Designing a nanobody against a ParE-like toxin

How does a binder cover a surface where aromatic and aliphatic side chains lie beside charged ones? Burying nonpolar groups generally pays, but stripping water from a charge is costly unless a partner takes its place. That is the problem at this largely helical site on a type II bacterial toxin-antitoxin system ParE-like toxin domain-containing protein. All structures and outcomes here are computed, and none is an experimental measurement.

Target: MWDADFDNLFRRQYKRLDSQLQKRVDDAVAEIVGSEDPTKLGEQKRGHLKHFYAYDLGRQYRIIYNISYNTKTIIFSNVGSHKQVYGKD

Starting nanobody: QVQLQESGGGLVQAGGSLRLSCAASGTRFRLYVTGWYRQAPGKEREFVATIGILGSTEYADSVKGRFTISRDNAKNTVYLQMNSLKPEDTAVYYCAVIKARLGGGLIRNVYWGQGTQVTVSS

Computed backbone of the complex, before any changes:
């Protein structure tokens, strides 16, 4: 359905997750790329991040992704806790 | 249509090695959790190994240190290297692709291959 691009930061953050969270991410990626409308699976961000969506993994963890319609690709930017995903703010 | 074809099974003496291959069409292994399960006669199908979307691996305790799962995304192929084989490893080995959907609860659709027989003699 959709292709996927995993940013280098996403890859590093994924490697730091424990095995249970990695399984949750694997399931979430499969759901997002296999969906007809991936915008319905995440909460749209606001302001400067309005092109990004946050998929809730539970327990304060989330995946940040956006959608390239012209390449039909989901771009996975970040995964982690609120602090790890949104940075020093 | 997802189609999975295993190969590389056969008869081998205890202590020997085999390498199983699984080629896929109708799906891309790099986008999904893939793995190997096995079923001995009269037993339920059991987990052997999985490889995640970014290469993380998990193994059943009974095969750790002896079996290695790997994936070649360019060839859309998953491998299981089986070393130090024991008679209790005798089973039909199935390749699997796991596609998940969260429609009111986690729903996993598992796509299975036809299986390849591995027989380990004493």
């Amino acid at each position: 359905m959709w292709d996927a691009d995993f940013d280098n930061l996403f890859r590093r953050q994924y490697k730091r997750l424990d095995s249970q969270l990695q399984k949750r991410v694997d399931d979430a990626v499969a759901e997002i790329v296999g969906s007809e409308d991936p915008t319905k699976l995440g909460e749209q961000k606001r302001g400067h991040l309005k092109h990004f969506y946050a998929y809730d993994l539970g327990r304060q963890y989330r995946i940040i992704y956006n959608i390239s319609y012209n390449t039909k690709t989901i771009i996975f930017s970040n995964v982690g806790s609120h602090k790890q995903v949104y940075g020093k703010d | 249509q997802v189609q999975l074809q295993e190969s590389g099974g056969g008869l081998v003496q205890a202590g020997g090695s085999l390498r199983l291959s699984c080629a896929a069409s109708g799906t891309r292994f790099r986008l999904y959790v893939t793995g190997w399960y096995r079923q001995a006669p009269g037993k339920e199908r059991e987990f052997v190994a999985t490889i995640g979307i970014l290469g993380s691996t998990e193994y059943a305790d009974s095969v750790k240190g002896r079996f290695t799962i790997s994936r070649d995304n360019a060839k859309n192929t998953v491998y299981l290297q089986m070393n130090s084989l024991k008679p209790e490893d005798t089973a039909v080995y199935y390749c699997a692709v796991i596609k998940a959907r969260l429609g009111g609860g986690l729903i996993r659709n598992v796509y299975w291959g036809q299986g390849t027989q591995v027989t380990v003699s004493s």

Numbering is sequential along each chain, with no antibody scheme. Residues belong to the nanobody unless assigned to the target. Each variant is made from the parent, the best design so far.

What does Arg30Met do in CDR1, where the arginine forms a salt bridge with target Asp3 and a hydrogen bond to the backbone of target Ala4?

Result: The mutation is computed to be unfavorable and is dropped. No reliable pose emerges, probably because methionine's side chain can replace neither polar link.

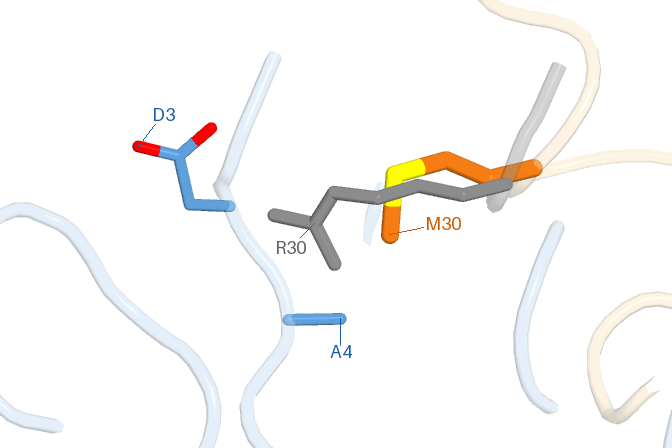
Arg30Met near target Asp3 and Ala4, with the old side chain gray, the new one orange and target residues blue. In every panel, a dashed line is a polar contact in that particular model; the description keeps to bonds found in a majority of the models.

What about Arg101Ala in CDR3, where the arginine only grazes target Glu31?

Result: Inferior by the score, the variant is set aside. Its placement is uncertain. So light a contact explains little, though positive charge may suit this acidic stretch.

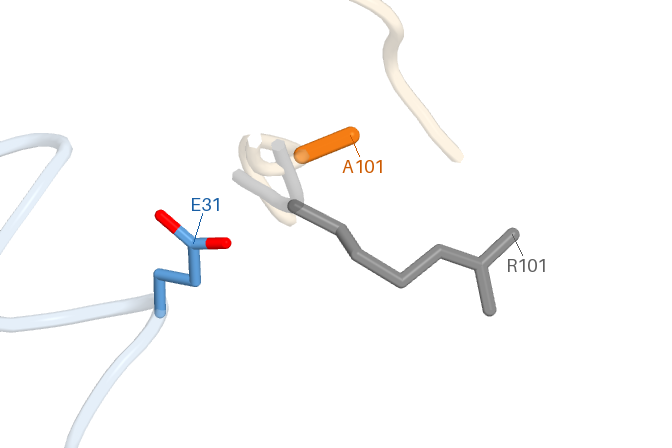
Arg101Ala beside target Glu31.

How do Ile53Pro in CDR2 and Gly103Lys in CDR3 fare together? Ile53 rests against target Val29, while Gly103 has no lasting contact.

Result: The pair is computed to be favorable, and this variant becomes the parent. Pro53 meets target Asp26 and Val29, while Lys103 finds no steady partner. The Gly55 backbone gains a hydrogen bond to target Asp26, and Ser56 reaches target Lys23, which loses its salt bridge with Glu58. Proline may shape the loop usefully, but neither mutation is tested alone.

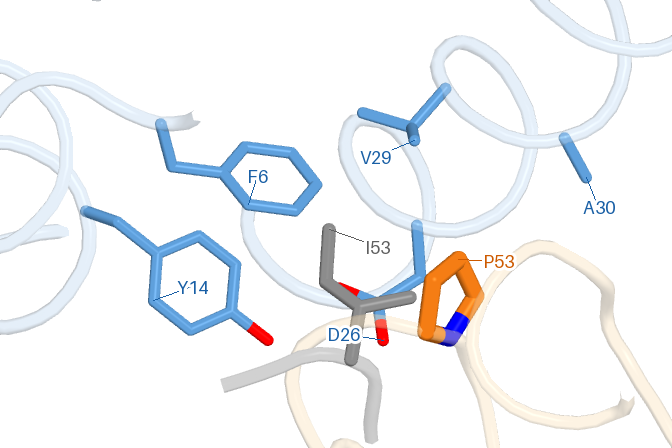
Ile53Pro among target Phe6, Tyr14, Asp26, Val29 and Ala30.

What follows from Arg28Pro in CDR1, where the parent's arginine forms a salt bridge with target Asp3?

Result: The variant is superior by the score and is carried forward. Pro28 makes no lasting contact, and Leu31 leaves target Ala4. The contacts do not explain the gain; a stiffer loop is one possibility.

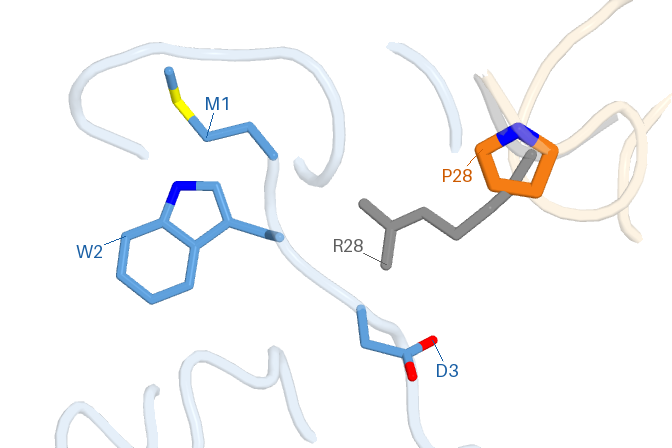
Arg28Pro near target Met1, Trp2 and Asp3.

What does Ser56Ala do in CDR2? The serine lies against target Gln22 and Lys23 and hydrogen bonds to target Asp26 through both side chain and backbone.

Result: The score is essentially unchanged, so the parent stays. Ala56 touches target Gln22 and Asp26 and keeps the backbone bond. Leu31 picks up target Asp3 and Ala4, while Tyr32 leaves target Ala30 and Val33. The hydroxyl appears dispensable.

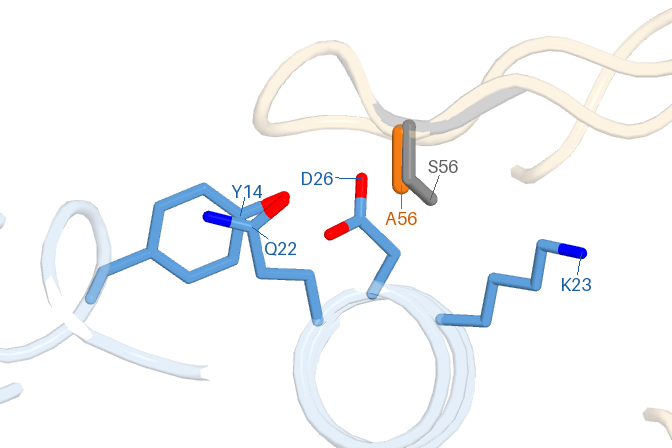
Ser56Ala with target Tyr14, Gln22, Lys23 and Asp26.

What happens when Glu58Asp shortens a CDR2 side chain that leans on target Lys23?

Result: The variant is about level by the score and is not adopted. Asp58 keeps the contact and adds a salt bridge, whose benefit may be offset by the cost of shedding water.

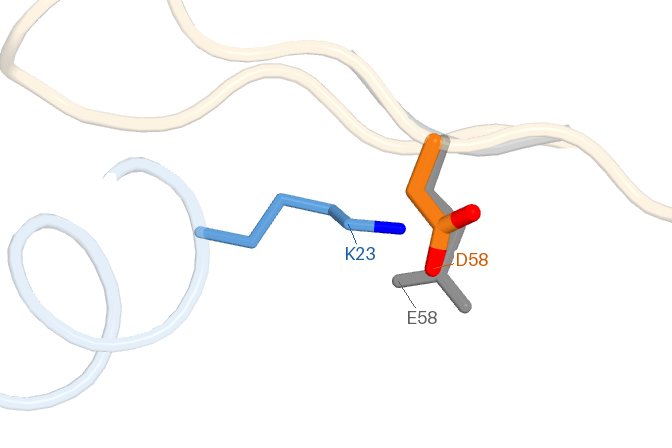
Glu58Asp beside target Lys23.

What about Leu31Ala, Leu54Pro, Arg101Lys and Arg108Phe, spread over all three CDRs? Leu31 touches target Val33. Leu54 sits against target Phe6, Phe10 and Tyr14, its backbone hydrogen bonded to target Asp26. Arg101 now forms a salt bridge with target Asp27, and Arg108 has no steady partner.

Result: The set is computed to be strongly unfavorable and is discarded. No dependable complex is predicted. Losing both leucines plausibly removes nonpolar packing, and proline cannot donate a backbone hydrogen bond, but the individual effects are unresolved.

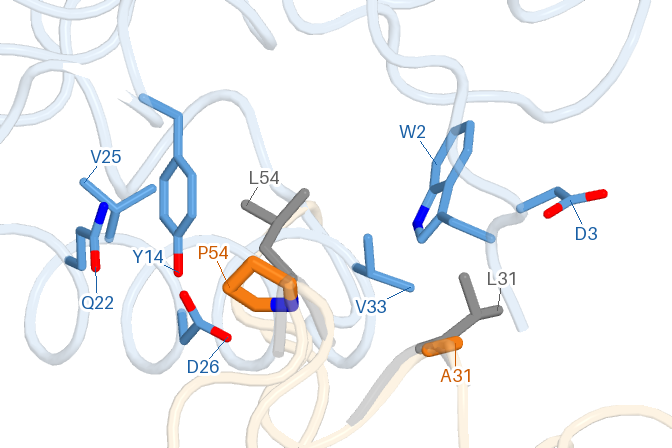
Leu54Pro and Leu31Ala laid onto the parent's pose, near target Asp3, Tyr14, Asp26 and Val33.

How does Gly55Asn fare in CDR2, where the glycine backbone hydrogen bonds to target Asp26?

Result: Superior by the score, it gives the next parent. Asn55 has no lasting contact, but Leu31 regains target Ala4, the nanobody's Val33 meets target Asp26, and Ser56 hydrogen bonds to target Tyr14. Tyr32 leaves target Gly34, Pro53 leaves target Val29, and Leu54 loses its backbone bond. The benefit seems indirect, perhaps from a resettling of the loops.

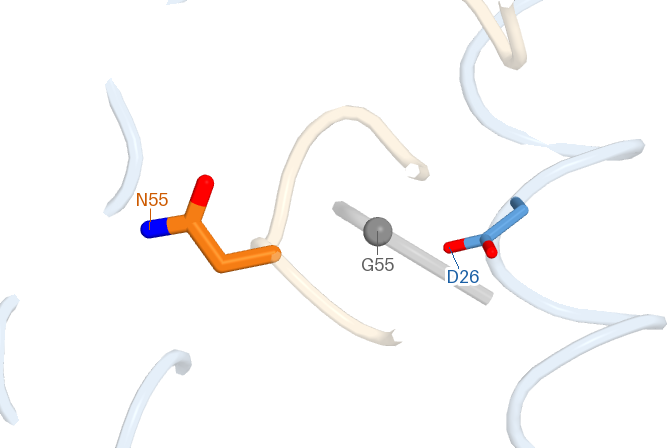
Gly55Asn beside target Asp26.

What does Tyr32Pro do in CDR1, where the tyrosine covers target Ala30 and Val33?

Result: The variant is far inferior by the score, and the parent stands. Pro32 merely brushes target Ala30, although Pro53 regains target Val29 and Leu102 reaches target Asp27 and Ala28. Proline probably cannot cover this nonpolar patch and may distort the loop.

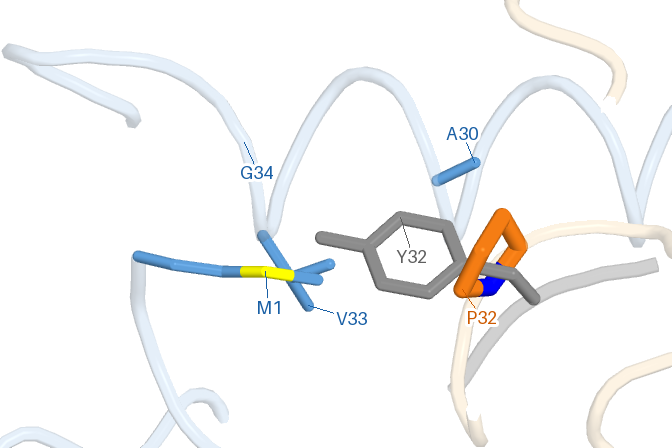
Tyr32Pro with target Met1, Ala30, Val33 and Gly34.

What comes of Leu54Arg in CDR2 with Ala100Phe in CDR3? Leu54 contacts the target's aromatic cluster of Phe6, Phe10 and Tyr14, and Ala100 adjoins target Asp27.

Result: This pair is computed to be highly unfavorable and is left behind. It yields no trustworthy pose. A charge in the aromatic cluster, crowding near target Asp27, or both could be responsible.

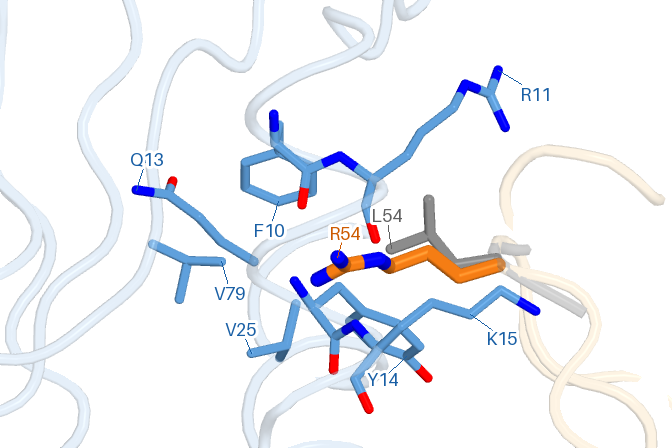
Leu54Arg laid onto the parent's pose, near target Phe10, Arg11, Tyr14 and Val25.

How does Ser56Ala behave in the present parent, where the serine touches and hydrogen bonds to target Tyr14?

Result: It is computed to be roughly neutral and is not kept. Ala56 lies against target Gln22, Lys23 and Asp26, and its backbone and that of Leu54 bond to that aspartate. Tyr32 regains target Gly34 and Pro53 target Val29, while nanobody Leu31, Val33 and Ala100 lose contacts. These exchanges may cancel out.

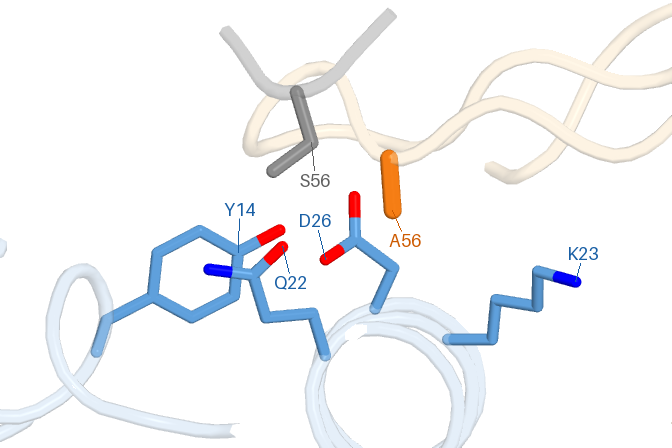
Ser56Ala among target Tyr14, Gln22, Lys23 and Asp26.

What about Tyr32Trp, Pro53Lys, Ala100Arg and Leu102Lys together? Tyr32 covers target Ala30 and Val33, and the other three touch target Asp26, Asp27 and Glu31, respectively.

Result: The variant is markedly inferior by the score and goes no further. It cannot be placed with confidence. Although the new charges complement those acids, the larger side chains may not fit; no single mutation can be blamed.

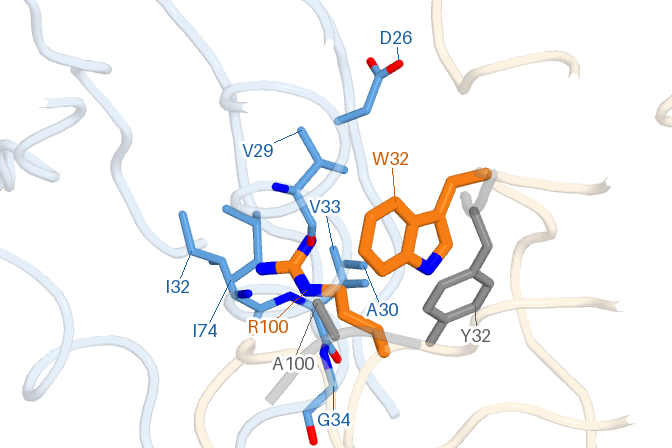
Ala100Arg and Tyr32Trp laid onto the parent's pose, near target Asp26, Val29, Ala30 and Val33.

How do Gly52Tyr and Glu58Gln fare in CDR2? Gly52 skims target Asp26, and Glu58 in this parent forms a salt bridge with target Lys23.

Result: They are computed to be very unfavorable, and the parent is retained. The pose is unresolved. Tyrosine may lack room where glycine sat, and neutral glutamine cannot keep the salt bridge.

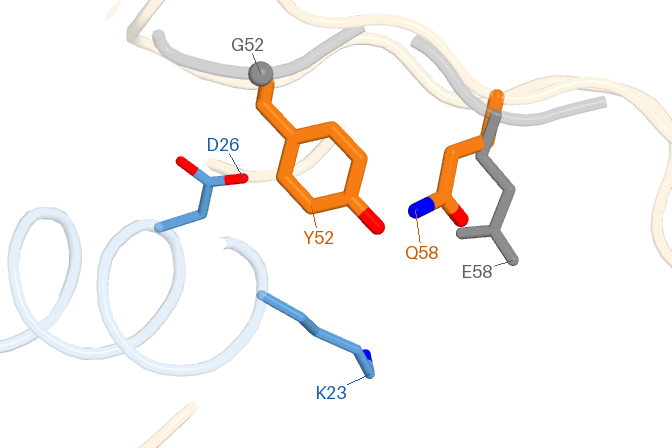
Gly52Tyr and Glu58Gln with target Lys23 and Asp26.

What follows from Ser56Ala and Glu58Asp in CDR2 with Leu102Ser and Asn109Glu in CDR3? Ser56 hydrogen bonds to target Tyr14, Glu58 pairs with target Lys23, Leu102 rests on target Glu31, and Asn109 has no steady contact.

Result: This combination is superior by the score and becomes the parent. Ala56 touches target Tyr14, Asp58 keeps the salt bridge, and Glu109 finds no partner. Ser102 only grazes target Glu31, whose backbone now hydrogen bonds to that of Ala100. A smaller residue at 102 may let the backbones approach. The CDR2 mutations were each neutral earlier, which hints at CDR3 without isolating a cause.

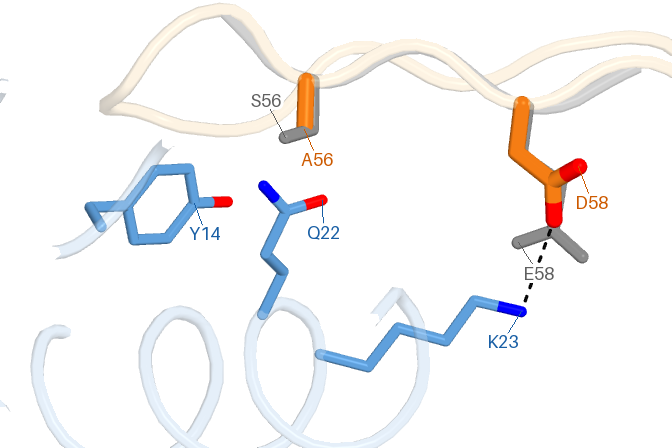
Ser56Ala and Glu58Asp with target Tyr14, Gln22 and Lys23.

What do Leu31Arg in CDR1 and Ala56Asp in CDR2 do? Leu31 contacts target Ala4 and Val33, and Ala56 contacts target Tyr14.

Result: Far inferior by the score, the variant is rejected. No convincing pose is found. Both mutations put charge at largely nonpolar contacts, a likely source of the penalty.

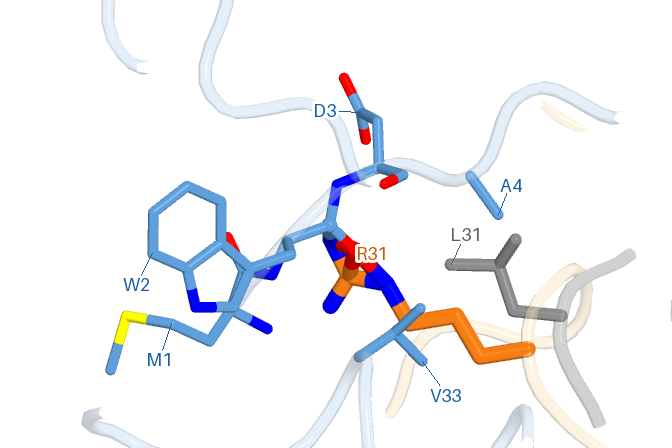
Leu31Arg near target Met1, Trp2, Asp3, Ala4 and Val33.

What about Gly52Met and Leu54Ser in CDR2? Gly52 lightly touches target Asp26, and Leu54 sits against the target's aromatic cluster.

Result: The pair is computed to be strongly unfavorable and is not retained. Its placement is unreliable. Methionine may crowd position 52, while serine is probably too small and polar to replace leucine.

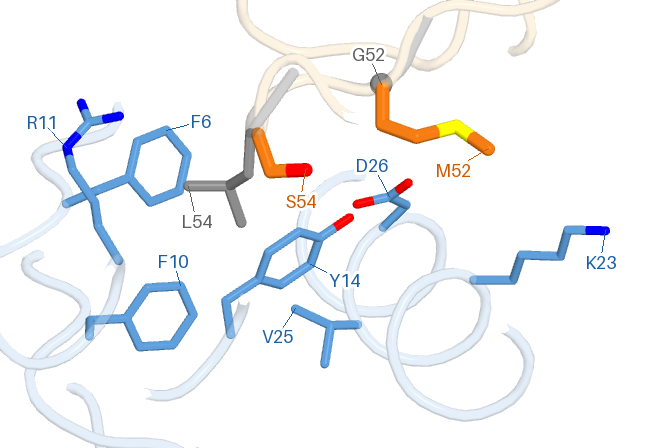
Leu54Ser and Gly52Met laid onto the parent's pose, near target Phe6, Phe10, Tyr14 and Asp26.

The best design overall carries Arg28Pro, Ile53Pro, Gly55Asn, Ser56Ala, Glu58Asp, Leu102Ser, Gly103Lys and Asn109Glu. It is far superior to the start by the score, and its interface is confidently predicted.

Final nanobody: QVQLQESGGGLVQAGGSLRLSCAASGTPFRLYVTGWYRQAPGKEREFVATIGPLNATDYADSVKGRFTISRDNAKNTVYLQMNSLKPEDTAVYYCAVIKARSKGGLIREVYWGQGTQVTVSS

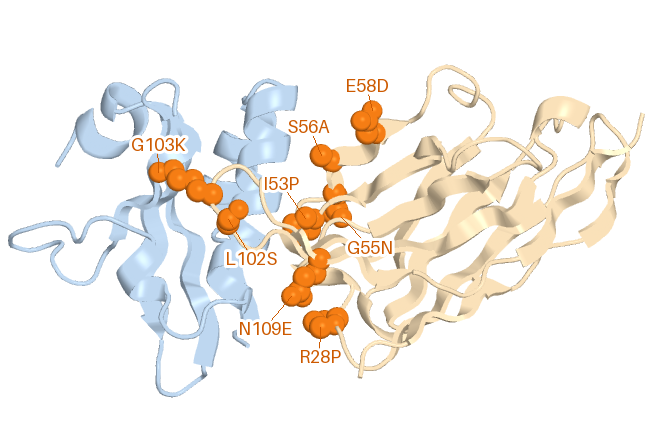
The final complex, with the target pale blue, the nanobody pale orange and side chains that differ from the start as orange spheres.

What does this target want from a binder? The predictions favor a nonpolar core: Leu54 against target Phe6, Phe10 and Tyr14, Leu31 against target Ala4 and Val33, and Tyr32 over target Ala30 and Val33. They favor matching charges around it, with Arg30 facing target Asp3, either acid at 58 facing target Lys23, and arginine retained at 101. Near target Asp26 and Asp27 they favor compact residues, namely Gly52, Pro53 and Ala100, while position 56 accepts serine or alanine. Pro28 and Asn55 help without steady contacts, perhaps through loop shape.

The predictions argue against methionine at 30, alanine at 101 and proline at 32. On the less direct evidence of combined mutations, they also argue against adding bulk at 52 or 100 and against replacing Leu31 or Leu54 with a small or charged residue.